Nanobody variants against a DUF982 domain-containing protein

A tryptophan on a helix, surrounded by hydrophobic and charged side chains, was the most distinctive residue of this site. The target was a DUF982 domain-containing protein from the Rhizobium/Agrobacterium group, possibly just one domain of it, and the binder was a nanobody. All structures and effects on binding described here were computed, and none was measured.

Target sequence: MMVIDTTFKPVWPVPVRIKTAAGSSAHVRGPEDALQCMAHSWPTKQGTEFESAWLSCMRMLKRQARCDDAREAFVTAALKANVLVL

Starting nanobody: QVQLVESGGGLVQPGGSLRLSCAASGFTFSDYIMNWYRQVPGQGLEWVTSIFPSGGTYYADSVKGRFTVSRDNPKSTVSLQMNSLKPEDTGVYYCMAMSMRDFGAKHWGQGTQVTVSS

Predicted complex (target, then binder):
Amino acid sequence: MMVIDTTFKPVWPVPVRIKTAAGSSAHVRGPEDALQCMAHSWPTKQGTEFESAWLSCMRMLKRQARCDDAREAFVTAALKANVLVL
Amino acid sequence: QVQLVESGGGLVQPGGSLRLSCAASGFTFSDYIMNWYRQVPGQGLEWVTSIFPSGGTYYADSVKGRFTVSRDNPKSTVSLQMNSLKPEDTGVYYCMAMSMRDFGAKHWGQGTQVTVSS
């Protein structure tokens, strides 16, 4: 069984804001927040941008991807899904 | 009961090929991201490849062009075709299923040994 370091909770220098179902916004502070949003709040869980964001965030949590790459992939997915808030 | 059972590992010469298989049961296979990881001696667990329910495939740079992942949803199996094998590909290969609905729902197989040696 693979052991995940649950104490490693990286954050992005600048949170990403996304729309929520209630018409408010939420701050996505890092890859764990991003995966929660993609799992529970995304309008459509498909497409290259969504899949790349999911993998980049997962790999960042495992210290196998760069923070900047994961954030950029998430922003791209959020923009494509029309949930990004400027 | 959730089960993932890997098979197809073995000993092969450099430049050779192997095909790994992972048989899944106990969950809705078509809803899960299927993943291959490997444990190389002296290193941590390394992501190798993923295949999404959509059929989208993604690979680590170290295996691009040599490895091909595929899935057969009716048979609940995922396969890894490994070509042009190198000694650095030696390790225990694990199948992992990850839910897109419940981020915490991950299931691991027991692993299959791949040894690439002259």
């Amino acid at each position: 069984m693979m052991v995940i370091d649950t104490t490693f909770k990286p954050v992005w220098p600048v949170p990403v804001r996304i729309k929520t179902a209630a018409g408010s916004s939420a701050h996505v502070r890092g890859p764990e927040d991003a995966l929660q949003c993609m799992a529970h709040s995304w309008p459509t869980k498909q497409g290259t941008e969504f899949e790349s964001a999911w993998l980049s965030c997962m790999r960042m949590l495992k210290r196998q991807a760069r923070c900047d790459d994961a954030r950029e992939a998430f922003v791209t997915a959020a923009l494509k899904a029309n949930v990004l808030v400027l | 009961q959730v089960q993932l059972v890997e098979s197809g590992g073995g000993l092969v010469q450099p430049g050779g090929s192997l095909r790994l298989s992972c048989a899944a049961s106990g969950f809705t296979f078509s809803d899960y991201i299927m993943n291959w990881y490997r444990q190389v001696p002296g290193q941590g667990l390394e992501w190798v490849t993923s295949i999404f329910p959509s059929g989208g495939t993604y690979y680590a740079d170290s295996v691009k062009g040599r490895f091909t992942v595929s899935r057969d949803n009716p048979k609940s199996t995922v396969s890894l075709q490994m070509n042009s094998l190198k000694p650095e590909d030696t390790g225990v290969y694990y199948c992992m299923a990850m839910s897109m609905r419940d981020f915490g729902a991950k299931h691991w197989g027991q692993g299959t040994q791949v040894t690439v040696s002259s």

Residues were numbered sequentially along each chain, without an antibody numbering scheme. At the start, the target's Trp54 was surrounded by nanobody residues Ile33 of CDR1, Phe52 of CDR2, and Met100 and Phe103 of CDR3. Each variant was made from the best design so far and compared with it.

The first variant combined p.Phe52Met and p.Tyr58Lys in CDR2. Phe52 had rested against the target's Glu51, Trp54 and Leu55, while Tyr58 had lain against Glu51 and Leu55 and hydrogen-bonded to the glutamate. The variant ranked far worse and was dropped. It could not be placed reliably on the target. Trading rigid rings for flexible chains may have loosened the fit, though either mutation could have been responsible.

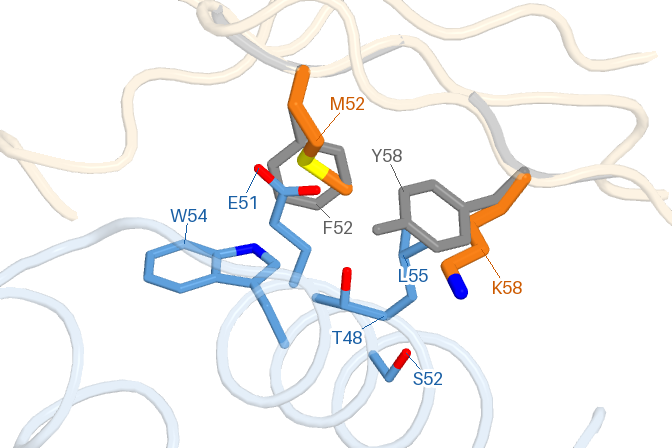
Mutations p.Phe52Met and p.Tyr58Lys, laid onto the earlier pose near target Glu51, Trp54 and Leu55, with old side chains gray, new ones orange and target residues blue. Dashes in these pictures mark polar contacts in a single prediction; a bond that most other predictions lack is treated as absent in the text.

On its own, p.Phe52Tyr added a hydroxyl to the ring that met target Glu51, Trp54 and Leu55. This was predicted to be severely damaging, so phenylalanine stayed. No dependable pose emerged. The ring probably occupied a snug spot with little room or no partner for an extra polar group.

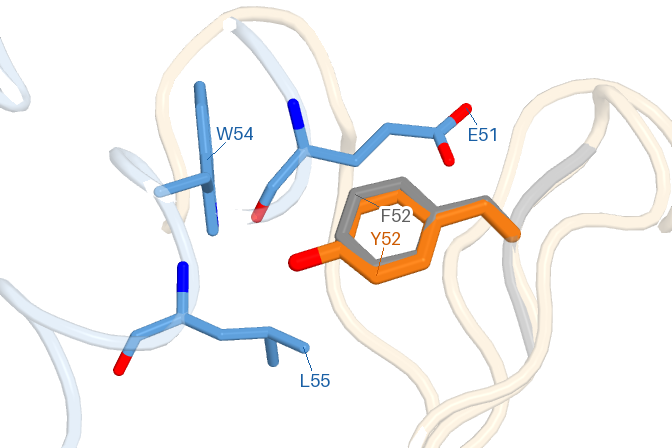
Mutation p.Phe52Tyr, laid onto the earlier pose beside target Glu51, Trp54 and Leu55.

Next, p.Gly56Tyr in CDR2 was paired with p.Met100Ile in CDR3. Gly56 had only grazed the target's Glu51, and Met100 had lain against its Phe50 and Trp54. The pair was predicted to diminish binding and was not kept. The nanobody adopted a different pose, with Tyr56 against target Lys9, and Ile100 against target Ile4 and Met58 while making a backbone hydrogen bond to Trp54. Either the new bulk or the branching close to the backbone may have disfavored the original arrangement.

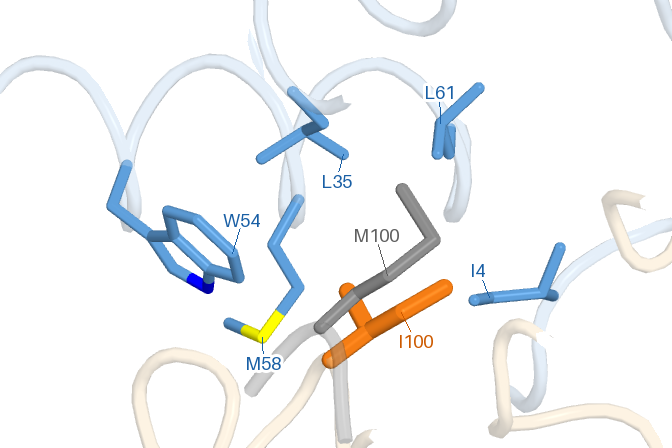
Mutation p.Met100Ile near target Ile4, Trp54 and Met58, with the old binder laid onto the new pose.

Another variant joined p.Met100Leu with p.Gly104Arg, both in CDR3. Met100 had touched target Phe50 and Trp54, whereas Gly104 had no consistent contact. This variant ranked better and became the best design so far. Leu100 retained both aromatic neighbors and added a backbone hydrogen bond to target Lys45. Arg104 formed a salt bridge with target Glu32, and the nanobody's Phe103 now reached target Leu61. Preserved hydrophobic packing with added polar contacts was a plausible explanation, but the credit could not be divided.

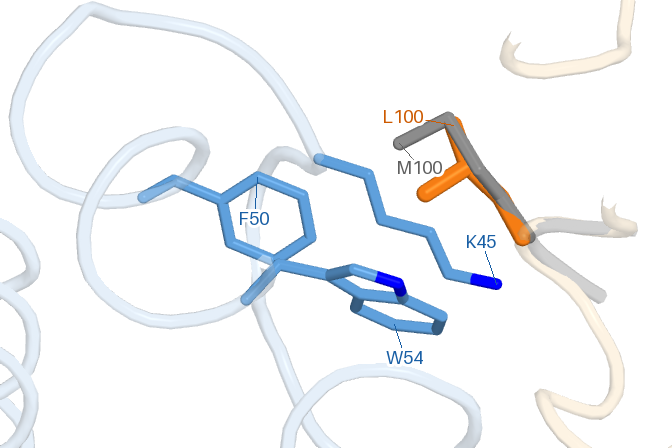
Mutation p.Met100Leu with target Lys45, Phe50 and Trp54.

The mutation p.Arg101Asp reversed a charge in CDR3, where the arginine had brushed the target's Ala39, His40 and Lys45. It was predicted to stabilize the complex and was carried forward. Asp101 formed a salt bridge with Lys45. Putting a negative charge in place of a positive one beside that lysine probably suited the local surface.

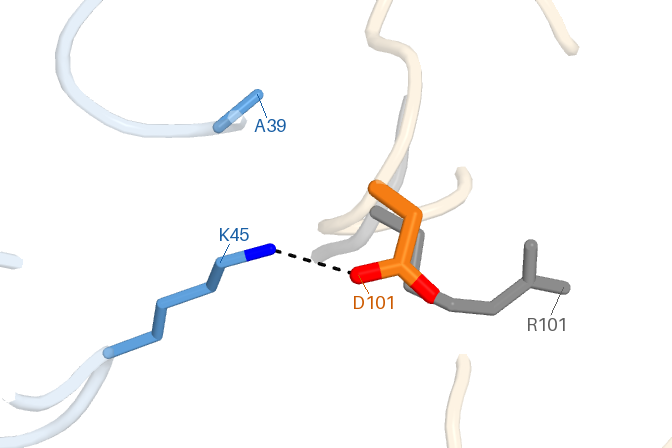
Mutation p.Arg101Asp with target Ala39 and Lys45.

In CDR2, p.Phe52Tyr was then combined with p.Ser54Asp. Phe52 had contacted target Glu51, Trp54 and Leu55, and Ser54 had hydrogen-bonded to Glu51. The combination ranked far worse and was discarded. Its placement on the target was uncertain. Aspartate might have repelled Glu51, but the tyrosine alone had already produced a similar result.

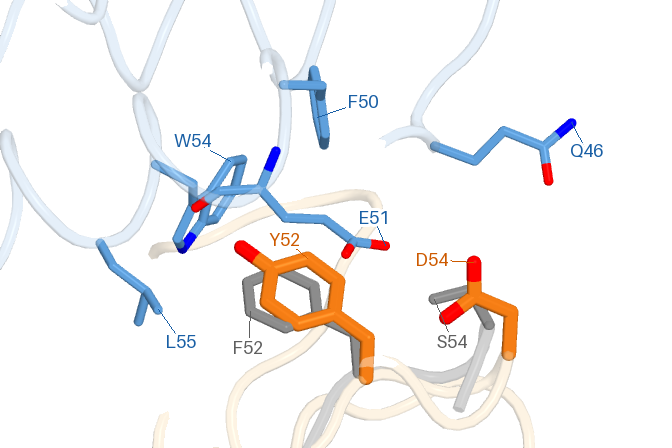
Mutations p.Phe52Tyr and p.Ser54Asp, laid onto the earlier pose near target Glu51, Trp54 and Leu55.

The pair p.Phe52Gly and p.Tyr58Phe removed the CDR2 ring next to target Trp54 and the hydroxyl that had bonded to target Glu51. A large loss of binding was predicted, and neither mutation was retained. The complex had no trustworthy pose. An empty space at position 52 and a missing hydrogen bond were both possible causes.

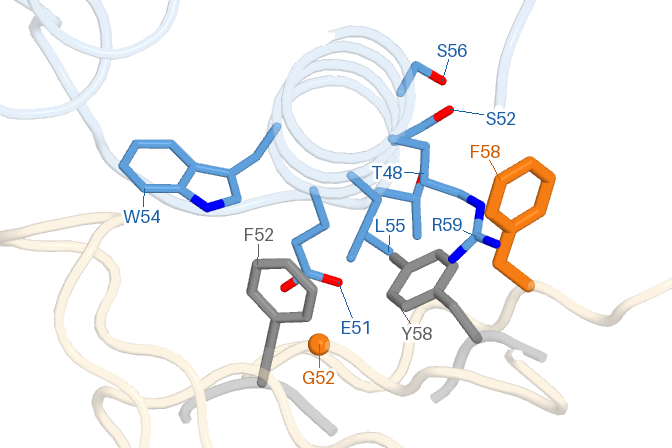
Mutations p.Phe52Gly and p.Tyr58Phe near target Glu51, Trp54 and Leu55.

With p.Gly56Leu and p.Leu100Ser, a CDR2 glycine at the edge of target Glu51 grew larger, and the CDR3 leucine against target Phe50 and Trp54 became small and polar. These mutations were predicted to be very harmful and were left behind. No reliable binding arrangement was found. Serine would have covered the aromatic rings poorly, although crowding at position 56 could also have contributed.

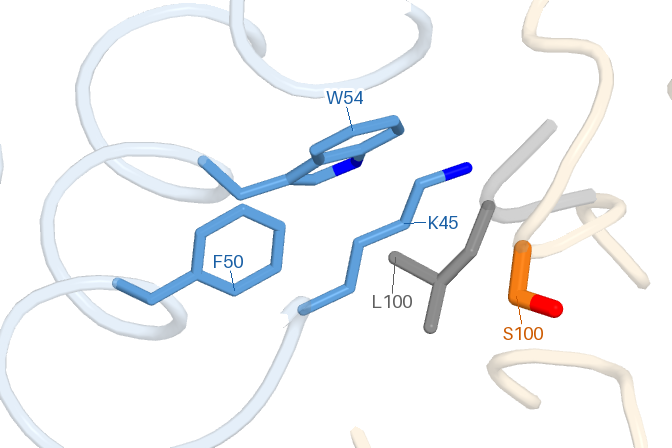
Mutation p.Leu100Ser, laid onto the earlier pose beside target Lys45, Phe50 and Trp54.

The following variant carried p.Leu100Asn and p.Phe103Trp in CDR3. Leu100 had bonded through its backbone to target Lys45 and touched Phe50 and Trp54. Phe103 had spread across target Glu32, Leu35, Gln36, Trp54, Met58 and Leu61. The variant ranked far below the best design so far and was set aside. Asn100 only skimmed target Ala39, Lys45 and Trp54, while Trp103 no longer reached Gln36 or Met58. The nanobody's Lys106 also moved out of range of the like-charged target Lys62, but any relief was apparently outweighed by the lost packing.

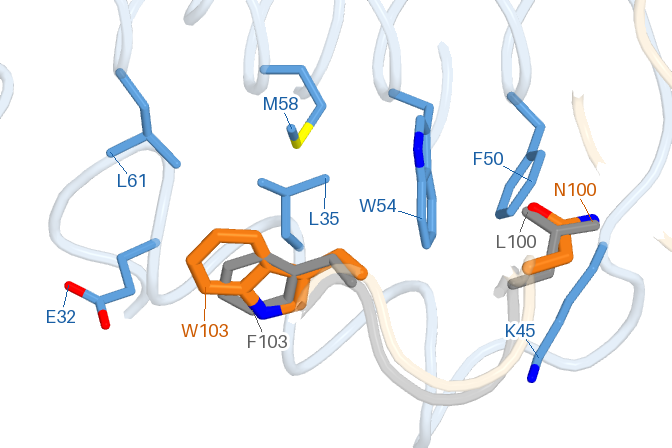
Mutations p.Leu100Asn and p.Phe103Trp among target Leu35, Lys45, Phe50, Trp54 and Leu61.

Also in CDR3, p.Met98Asp and p.Asp101Ser replaced a methionine lying against target Trp54 and Met58 and the aspartate paired with target Lys45. Together they were predicted to destabilize the complex, so both were dropped. Asp98 hardly reached Met58, and Ser101 made only glancing contact with target Ala39, His40 and Lys45. A charge beside a hydrophobic patch, the lost salt bridge, or both could have accounted for this.

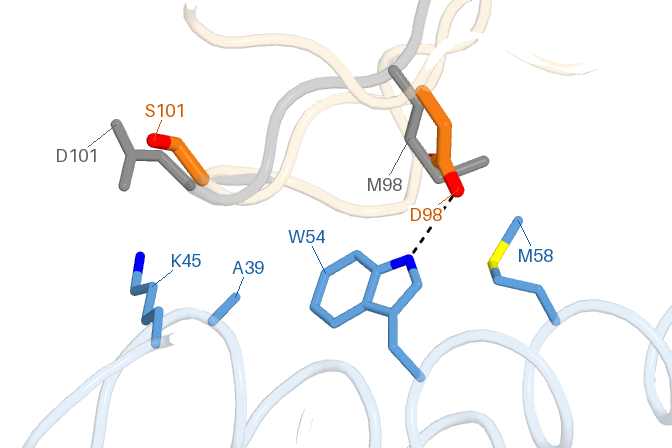
Mutations p.Met98Asp and p.Asp101Ser with target Ala39, Lys45, Trp54 and Met58.

The mutations p.Ile33Leu in CDR1 and p.Phe52Asn in CDR2 altered residues that had both leaned on target Trp54. The resulting design ranked far worse and went no further. Its pose could not be established. A small polar amide in place of the ring seemed the likelier cause, given the earlier variants at position 52, but the leucine was never tested alone.

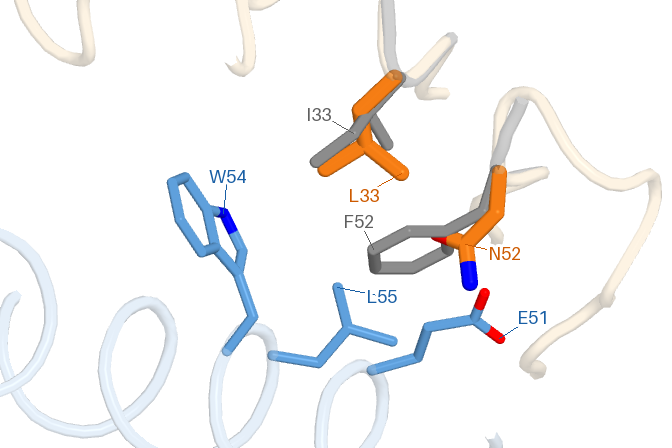
Mutations p.Ile33Leu and p.Phe52Asn, laid onto the earlier pose near target Glu51, Trp54 and Leu55.

The single mutation p.Phe103Arg put a charge where the CDR3 ring had touched target Leu35, Trp54, Met58, Leu61 and their neighbors. It was predicted to diminish binding sharply and was not adopted. The pose shifted, and Arg103 lay against target Phe50 and Trp54, with a salt bridge to Glu51 and a hydrogen bond to the Lys45 backbone. The nanobody's Arg104 lost its bridge to target Glu32. The original, largely hydrophobic spot probably could not accommodate the charge, and the new polar contacts did not compensate.

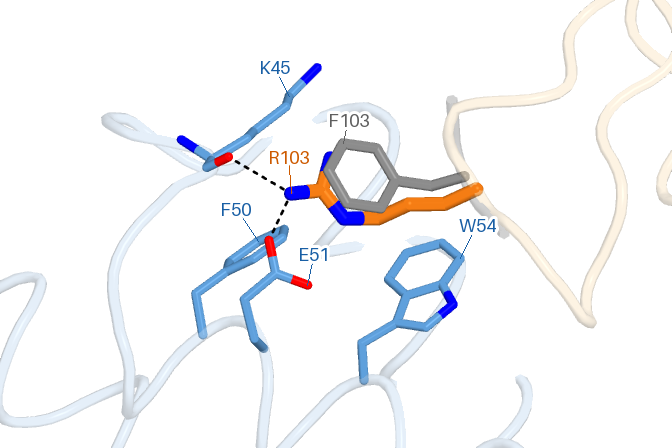
Mutation p.Phe103Arg near target Lys45, Phe50, Glu51 and Trp54, with the old binder laid onto the new pose.

At CDR3 position 98, p.Met98Ile changed the shape of the hydrophobic side chain touching target Trp54 and Met58. The variant ranked worse, and methionine remained. Ile98 kept the contact with Met58 but lost Trp54. Since aspartate had also fallen short of the tryptophan, methionine's length and flexibility probably mattered here.

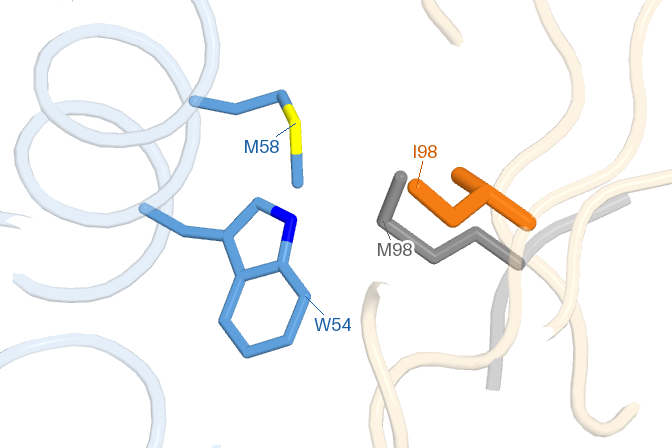
Mutation p.Met98Ile with target Trp54 and Met58.

A further variant combined p.Ser50Val in CDR2 with p.Asp102Leu in CDR3. Ser50 had sat against target Leu55, and Asp102 had no lasting contact with the target. The prediction was a strongly destabilized complex, and the pair was dropped. No credible pose was obtained, and the earlier contacts did not explain why.

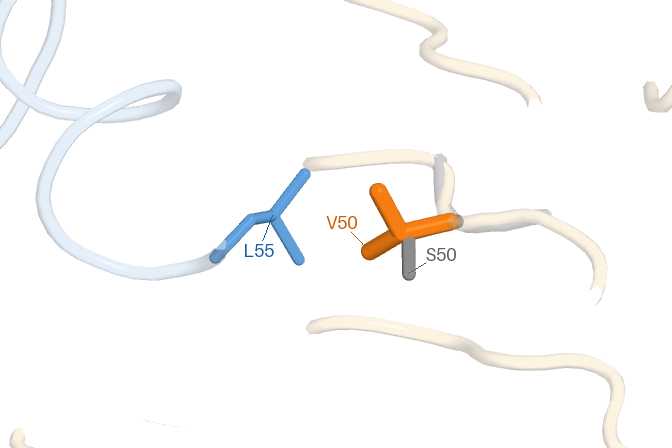
Mutation p.Ser50Val, laid onto the earlier pose beside target Leu55.

The CDR3 mutations p.Phe103Pro and p.Lys106Glu were made together. Phe103 had covered the patch around target Leu35, Trp54 and Met58, and Lys106 had been close to the like charge of target Lys62. The pair was predicted to boost binding and became the best design so far. Pro103 made a smaller, nonpolar footprint on target Leu35, Ala39 and Trp54, and Glu106 formed a salt bridge with Lys62. Turning repulsion into attraction probably helped, and proline may have stiffened the loop, but neither mutation was isolated.

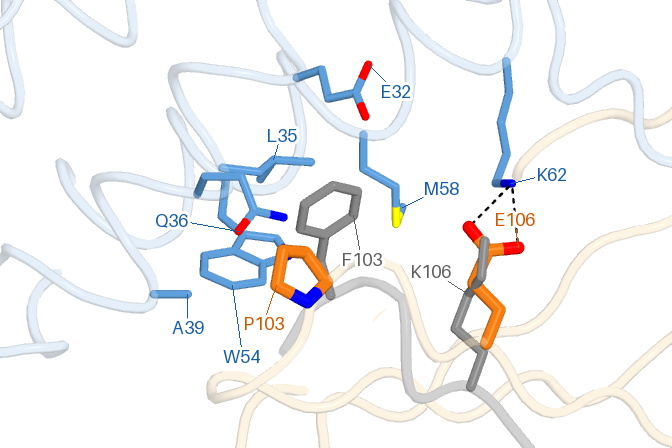
Mutations p.Phe103Pro and p.Lys106Glu with target Leu35, Ala39, Trp54 and Lys62.

Then p.Arg104Val replaced the CDR3 arginine that had paired with target Glu32. This was predicted to be tolerated, with no clear gain, so arginine was kept. Val104 merely brushed target Gln36. The salt bridge therefore seemed to contribute little in this design, perhaps because water competed for the charges.

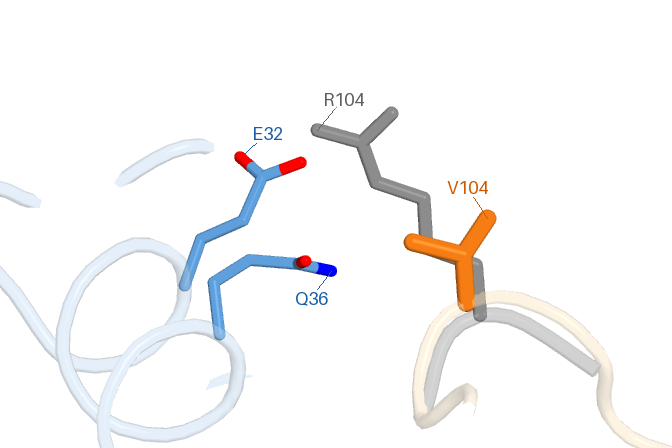
Mutation p.Arg104Val with target Glu32 and Gln36.

The mutation p.Ser99Gly removed a CDR3 side chain that had only lightly touched target Trp54. The variant ranked about the same, and serine was retained. Gly99 made similarly faint contact, while the nanobody's Asp101 lost its salt bridge with target Lys45. This suggested that the earlier gain at position 101 may have owed as much to removing arginine as to forming the bridge.

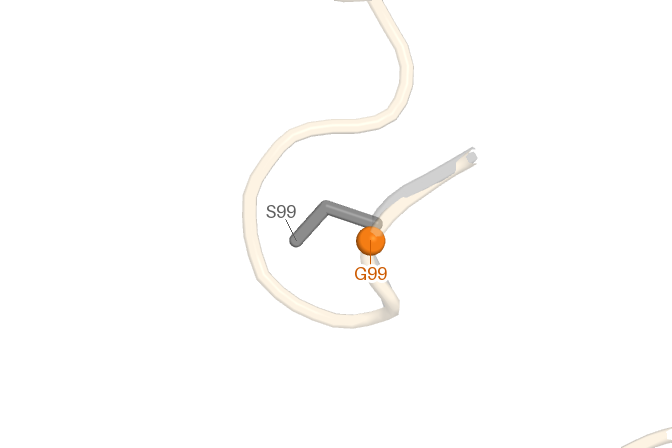
Mutation p.Ser99Gly, with no target residue close enough to be drawn.

The best design overall carried p.Met100Leu, p.Arg101Asp, p.Phe103Pro, p.Gly104Arg and p.Lys106Glu, all in CDR3. It ranked far better than the starting nanobody, and its interface was predicted with confidence. The framework also took part: Leu45 and Trp47 made backbone hydrogen bonds to target Gln64, Tyr37 lay against target Lys62, and Trp108 rested on target Met2 and Ile4.

Final nanobody: QVQLVESGGGLVQPGGSLRLSCAASGFTFSDYIMNWYRQVPGQGLEWVTSIFPSGGTYYADSVKGRFTVSRDNPKSTVSLQMNSLKPEDTGVYYCMAMSLDDPRAEHWGQGTQVTVSS

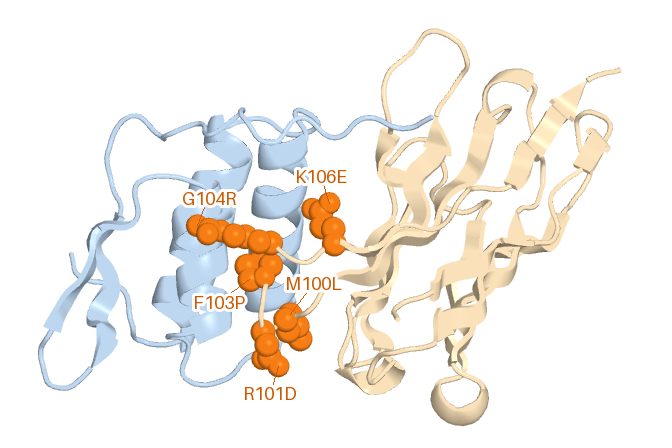
The whole final complex, with the target pale blue, the nanobody pale orange and the side chains that differ from the start as orange spheres.

Overall, the predictions favored close nonpolar packing around the target's Trp54, supplied by nanobody Ile33, Phe52, Met98, Leu100 and Pro103. Position 52 appeared to need phenylalanine, as even tyrosine ranked far worse. Position 98 favored methionine's reach, position 100 suited leucine or methionine, and position 103 accepted proline or phenylalanine. Nanobody Ser54 and Tyr58 offered hydroxyls to target Glu51, although neither was tested alone. Around this core, the predictions favored acidic side chains at positions 101 and 106, facing target Lys45 and Lys62, while positions 99 and 104 were more forgiving. They argued against polar or charged side chains in the core, positive charges beside those lysines and, less certainly, bulk at nanobody position 56.